# Side-chain replacements in a minibinder against LPP20

The target is the LPP20 lipoprotein from Rhodohalobacter.

Target sequence: MKYFFVLVISAILFTHCASTETVSNNEESPESTEEPEEQFAPEWFDSNVESNSDSLSFSGYSHSVADNEDRARQQAERIAISNLRFEIDRYAEKVRRELEEEEGTNPFGTPEFIMNLRNVIQELDLSDANIKSEVKEKDGIPHLFIHAELSRSAVVDKLSAEMSNTSFIEVLN

Starting binder sequence: SQVDYMKRMVANMRRRYGGGLTDEHRELLDEIEDALDNNPEKAYEILGEHKDAYDQIYDLLDQ

Structure prediction before any mutation:
């Protein structure tokens, strides 16, 4: 039941894109004779994940069936930012678990530390993330692609400003 | 609020890991979510008592 809302939201977004199809011009039923592209999404978009990170940056992605109306773009950006926040969450939790393994449960495995970390992640201001967006059509259907990105150093600075534990901050760097 | 954040976090875990979560993981998330609705301080106790399962969910993310 909890996953039902995620599926319903996806169906609603697809339906809204279909209702804006009044300007669709799929008058030539067969697609062009061109072969399907190996990669449909923009070069900067990773179709295999909702989020990822590496030594340079953290990323959140969204892909929806939508045109570039302001409302649809804002919703897609919120989703990409949510995925970026979750990637940062994964990173911070990995640091906590590693510190607990190396230094013991106190304080890194206590409910108090875990809940504080949850609150810090929730409160992070990600409004300065770099946003890329693009609409591409496939078979007459508009697809909206979003990438939200923060540099690793920006993420470390944000976490270090909110966390008080010295060992945790040192491991982030 | 912290309660609202924890609910969003649980929803994200279910959405991202759906096919990878065991029934035991889902039951833990149900307990946390129910405690957040009824008695948020109980979430601290649940995390303390079931921390290994909580950490296992995050370990799935790292794979």

All structures and binding effects described here are computed predictions, and none has been measured experimentally.

## Trial 1: Y54L

Y54L, in the binder's third helix, is expected to reduce affinity relative to the starting design, our parent sequence. The tyrosine hydrogen-bonds to target E93 and R118 and rests against E93 and I114. Leucine cannot make those bonds, which may explain the loss, although the variant cannot be placed reliably on the target.

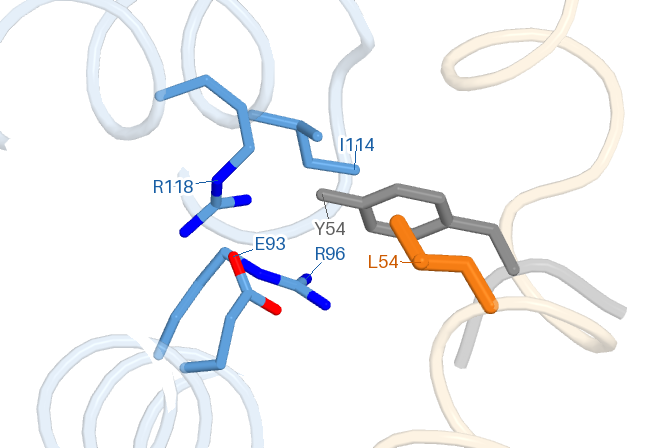
Y54L near target E93, I114 and R118, with the old side chain gray, the new one orange and target residues blue. In every panel, a dashed line is a polar contact in that particular model; only those that persist from model to model count as bonds in the text.

## Trial 2: K51A

K51A, a turn earlier in that helix, is computed to be strongly unfavorable. The lysine lies along target G109 and I114 and forms a salt bridge with E100, despite the nearby positive charge of R96. The variant's binding mode is uncertain, but alanine presumably lacks both the reach and the charge this site needs.

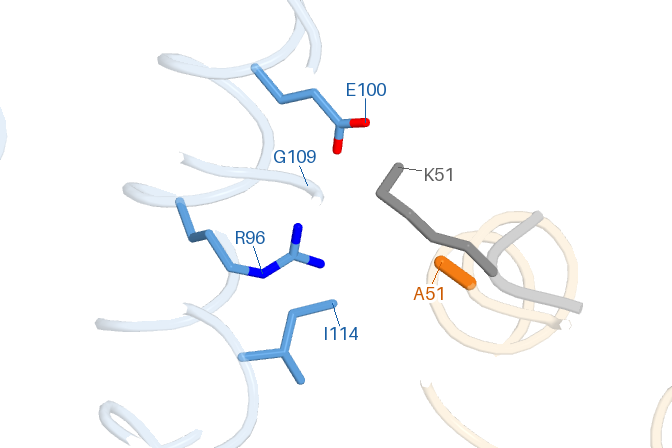
K51A beside target R96, E100, G109 and I114.

## Trial 3: D62W

At the end of helix 3, D62W is predicted to diminish binding sharply. The aspartate pairs with target R97, and a bulky, neutral indole cannot keep that salt bridge. This is a plausible cause, though no dependable structure shows where the tryptophan goes.

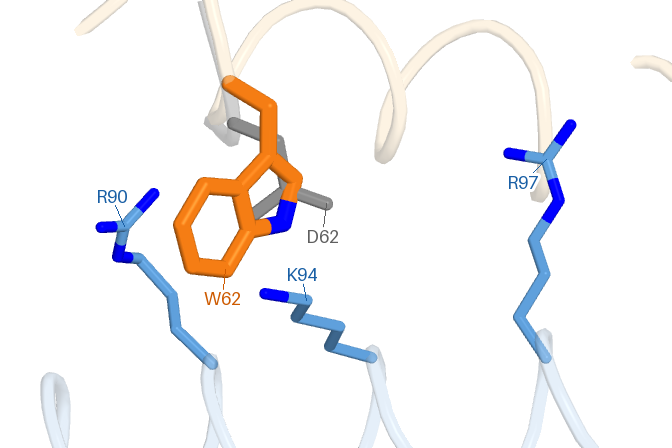
D62W with target R90, K94 and R97.

## Trial 4: R15N, K51H and D62Y

Combining R15N in helix 1 with K51H and D62Y in helix 3 is expected to reduce affinity greatly. The original residues form salt bridges with target E50, E100 and R97, respectively. Lost charge pairing probably matters, but the modelled complex is unreliable and this trial cannot apportion the blame.

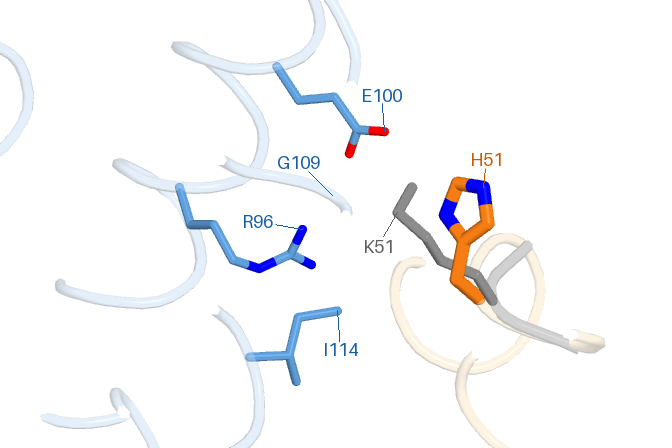
K51H near target R96, E100 and I114, with the variant superposed on the parent's pose.

## Trial 5: D62Y

On its own, D62Y is computed to be highly unfavorable, so it needs no help from the other two replacements to do harm. The binder's placement is again doubtful. Like tryptophan, tyrosine puts an aromatic ring where a carboxylate complemented target R97.

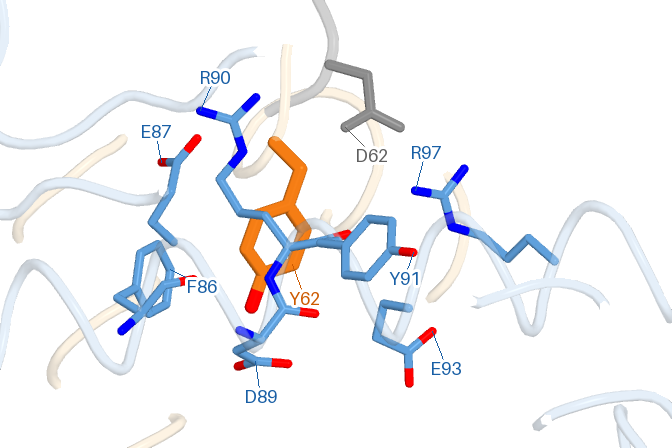
D62Y overlaid on the parent's pose, near target R90, E93 and R97.

## Trial 6: D62N

The replacement D62N is predicted to diminish binding, though less than either aromatic does. Asparagine has roughly aspartate's shape but no charge to offer target R97. With no trustworthy geometry, we can only infer that charge matters here and that bulk adds a further penalty.

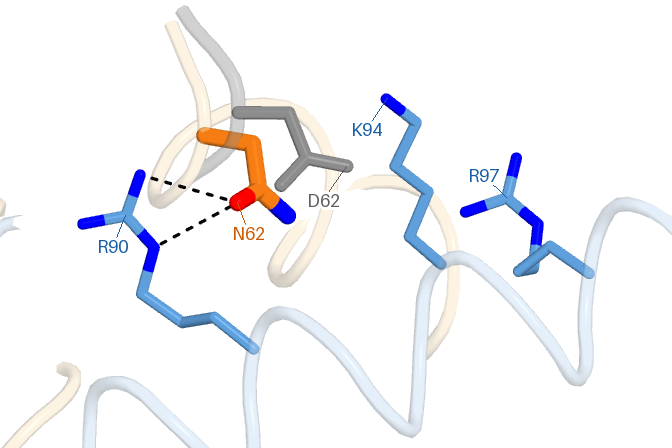
D62N alongside target R90, K94 and R97.

## Trial 7: K51L

K51L is expected to reduce affinity, less severely than K51A. Leucine might retain some of lysine's nonpolar contact with target I114 while giving up the salt bridge to E100. That reading is tentative, since the variant has no well-defined position on the target.

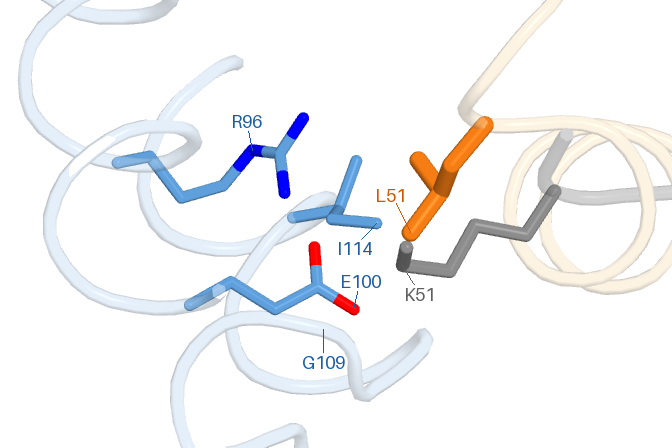
K51L among target R96, E100, G109 and I114.

## Trial 8: D55S

D55S, also in helix 3, is computed to be unfavorable, leaving the starting design as the parent sequence. The aspartate forms a salt bridge with target R96 but sits close to the acidic E93 and E100. Serine hydrogen-bonds to E93 and R96 and keeps the contact with R97. However, the binder shifts, and its Y54 loses the hydrogen bond to target E93. The salt bridge seems worth more than relief from the neighboring negative charges.

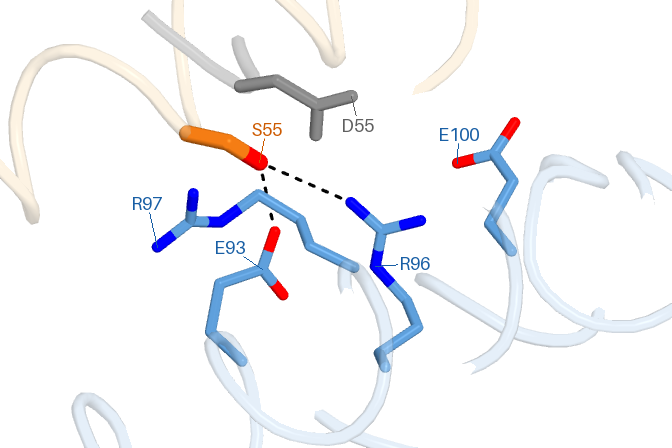
D55S with target E93, R96, R97 and E100.

## Trial 9: L61W

Late in helix 3, L61W is predicted to boost binding and joins the parent sequence. Both side chains lie against target F86 and R90, but the indole offers a broader face to the aromatic ring and the arginine, which may outweigh the loss of a backbone hydrogen bond to R90. The binder also shifts, so that its Y5 meets target F86 while its R16 loses that contact.

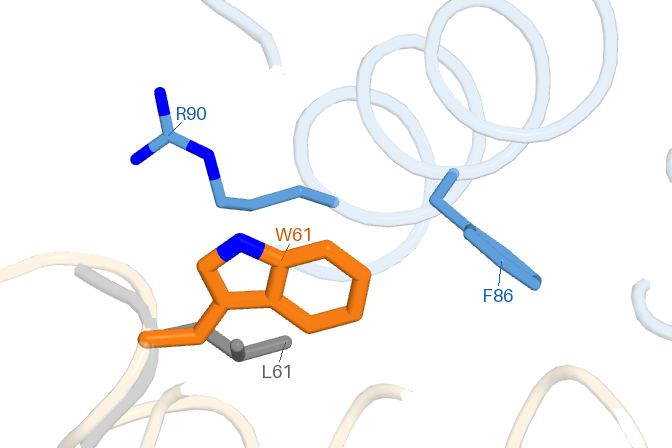
L61W next to target F86 and R90.

## Trial 10: Q2L

Q2L, at the start of helix 1, is expected to enhance affinity greatly and is carried forward. Glutamine hydrogen-bonds to target N119 and contacts Q122, including through a backbone hydrogen bond. Leucine instead settles against R118 and N119. Elsewhere, binder Y44 gains contact with target P111 and E112, and binder L47 with I114, although binder Y58 loses its hydrogen bond to R118. Better packing along this target helix apparently more than repays the lost polar bonds.

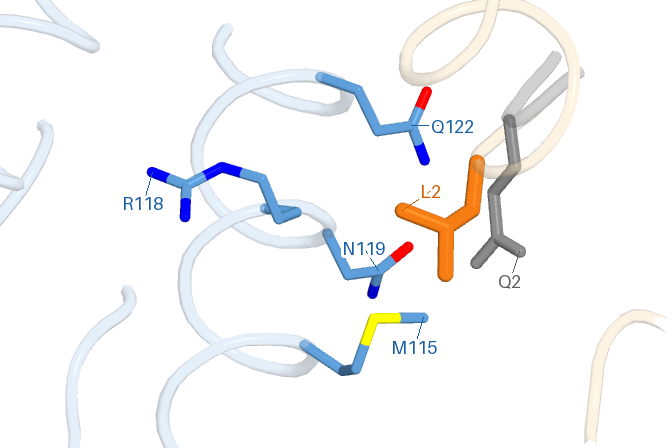
Q2L beside target M115, R118, N119 and Q122.

## Trial 11: M9V, K42A and W61L

Together, M9V in helix 1 and K42A and W61L in helix 3 are computed to be strongly unfavorable. Methionine lies against target R118, whereas the shorter valine only grazes F86, D89 and R118. Position 42 makes no lasting target contact either way, and leucine at 61 trades packing against R90 for the backbone hydrogen bond. Binder M6 and L47 also lose contact with target M115 and I114, respectively. The interface appears looser, but no single replacement can be held responsible.

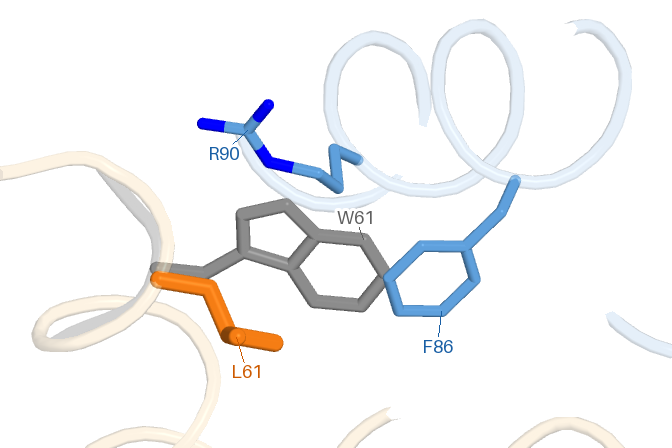
The W61L replacement with target F86 and R90.

## Trial 12: M9E

M9E is predicted to diminish binding substantially. Glutamate abandons methionine's contact with target R118, meets F86 and brings its negative charge close to D89. The binder moves, again losing the contacts of its M6 with M115 and its L47 with I114. Repulsion and poorer nonpolar packing probably both contribute.

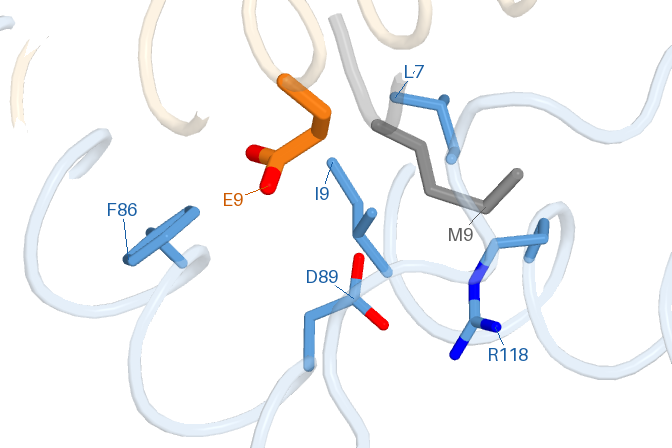
M9E near target F86, D89 and R118.

## Trial 13: Y5Q

In helix 1, Y5Q is expected to reduce affinity markedly. The tyrosine spans target R85, F86, I121 and Q122 and hydrogen-bonds to D89, while glutamine contacts only N119. The binder shifts, breaking the salt bridge from its R15 to target E50, which suggests that the ring helps seat the whole helix.

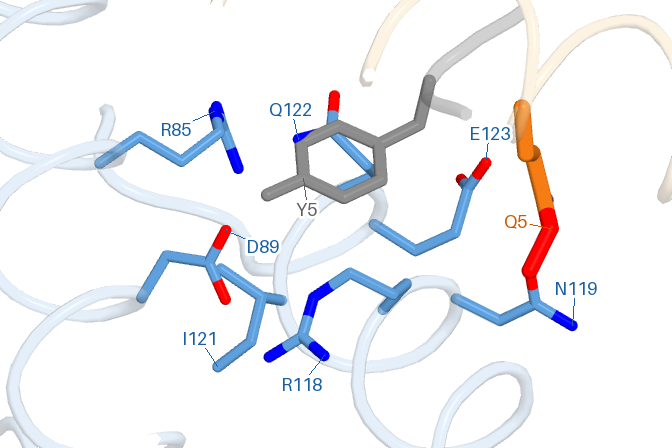
Y5Q among target R85, D89, N119, I121 and Q122.

## Trial 14: R8Q

R8Q, a turn further along, is computed to be essentially neutral and is not retained. Arginine merely brushes target F86, and glutamine is similarly marginal against S82 and F86, so there seems to be little at stake.

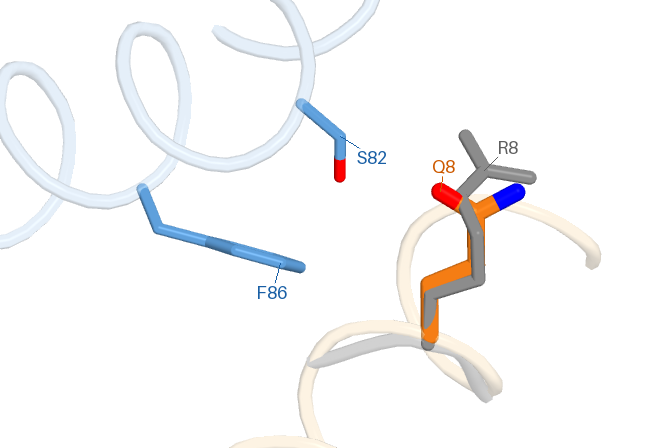
R8Q with target S82 and F86.

## Trial 15: G20R

Predicted binding stays about the same with G20R, in the loop after helix 1, so the parent sequence keeps its glycine. Neither residue engages the target consistently. Binder Y58 loses its contact with target R97 at no evident cost.

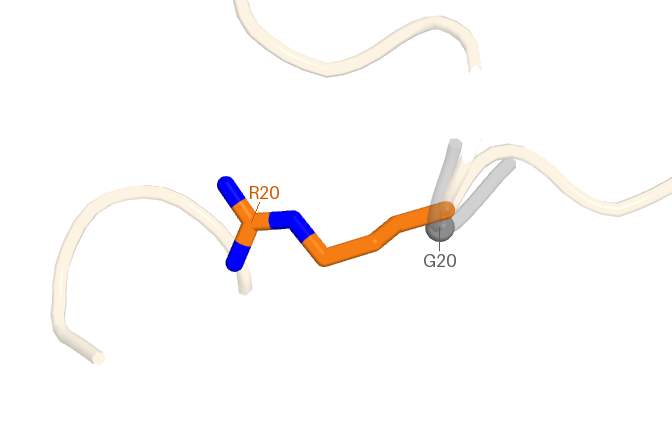
G20R, with no target residue close enough to draw.

## Trial 16: R8T, Y17L and W61L

R8T and Y17L in helix 1, combined with W61L, are expected to enhance affinity, and all three enter the parent sequence. Position 8 swaps a glancing contact with target F86 for one with S82, and position 17 has no persistent target contact before or after. Leucine at 61 keeps F86 and regains the backbone hydrogen bond to R90. Binder R16 takes over from Y5 against F86, while approaching the like-charged R90.

These contacts do not readily explain the gain. Tryptophan is favored over leucine in trial 9, so the reversal cannot simply be credited, and neither of the other replacements is tested alone.

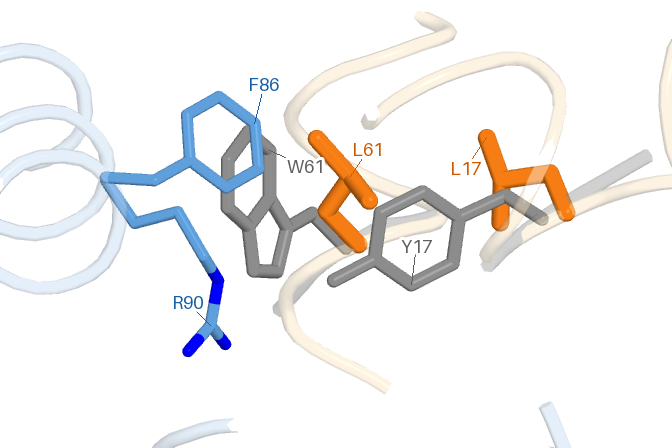
W61L and Y17L with target F86 and R90, the old binder superposed on the new pose.

## Trial 17: D34Q

D34Q, in helix 2, is predicted to leave binding much as it is and is not adopted. Neither side chain makes sustained contact with the target, which is consistent with the charge mattering little here.

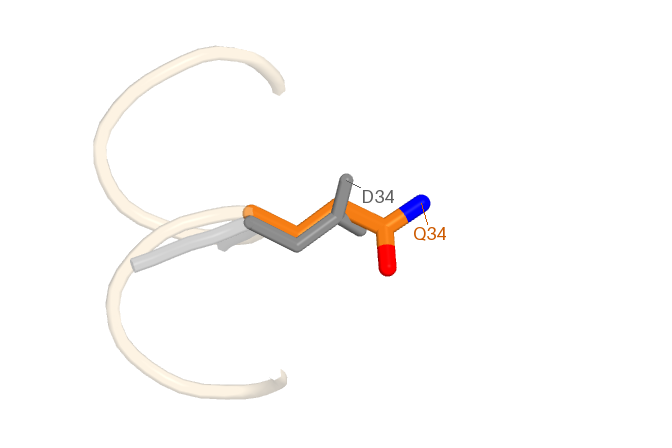
D34Q, with no target residue near enough to show.

## What the target wants from a binder

The best design carries Q2L, R8T and Y17L, with position 61 back at leucine. Its interface is modelled with confidence, and it is predicted to bind far better than the starting design.

Final binder sequence: SLVDYMKTMVANMRRRLGGGLTDEHRELLDEIEDALDNNPEKAYEILGEHKDAYDQIYDLLDQ

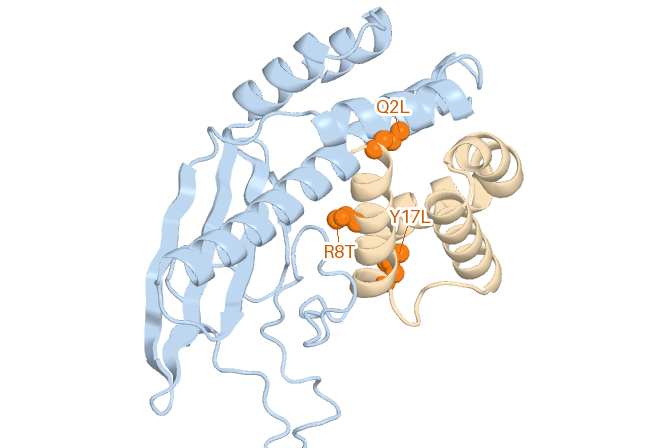
The final complex, with the target pale blue, the binder pale orange and side chains that differ from the start as orange spheres.

The predictions favor an interface carried by binder helices 1 and 3. On helix 1, they prefer leucine at 2 against target R118 and N119, tyrosine at 5 for broad packing and a hydrogen bond to D89, and a long nonpolar methionine at 9 against R118. Binder R15 and R16 pair with target E50, while binder M6, Y44 and L47 gather around target M115.

On helix 3, they favor tyrosine at 54, bonded to target E93 and R118, and complementary charges: lysine at 51 for E100, aspartate at 55 for R96, and aspartate at 62 for R90 and R97. Position 61 suits a hydrophobic residue against target F86, either leucine or tryptophan.

The changes to avoid, by these predictions, are neutralizing positions 51, 55 or 62, especially with alanine at 51 or an aromatic at 62, removing the tyrosine at 5 or 54, and placing an acid at 9 beside target D89. Single replacements at the peripheral positions 8, 20 and 34 make little computed difference.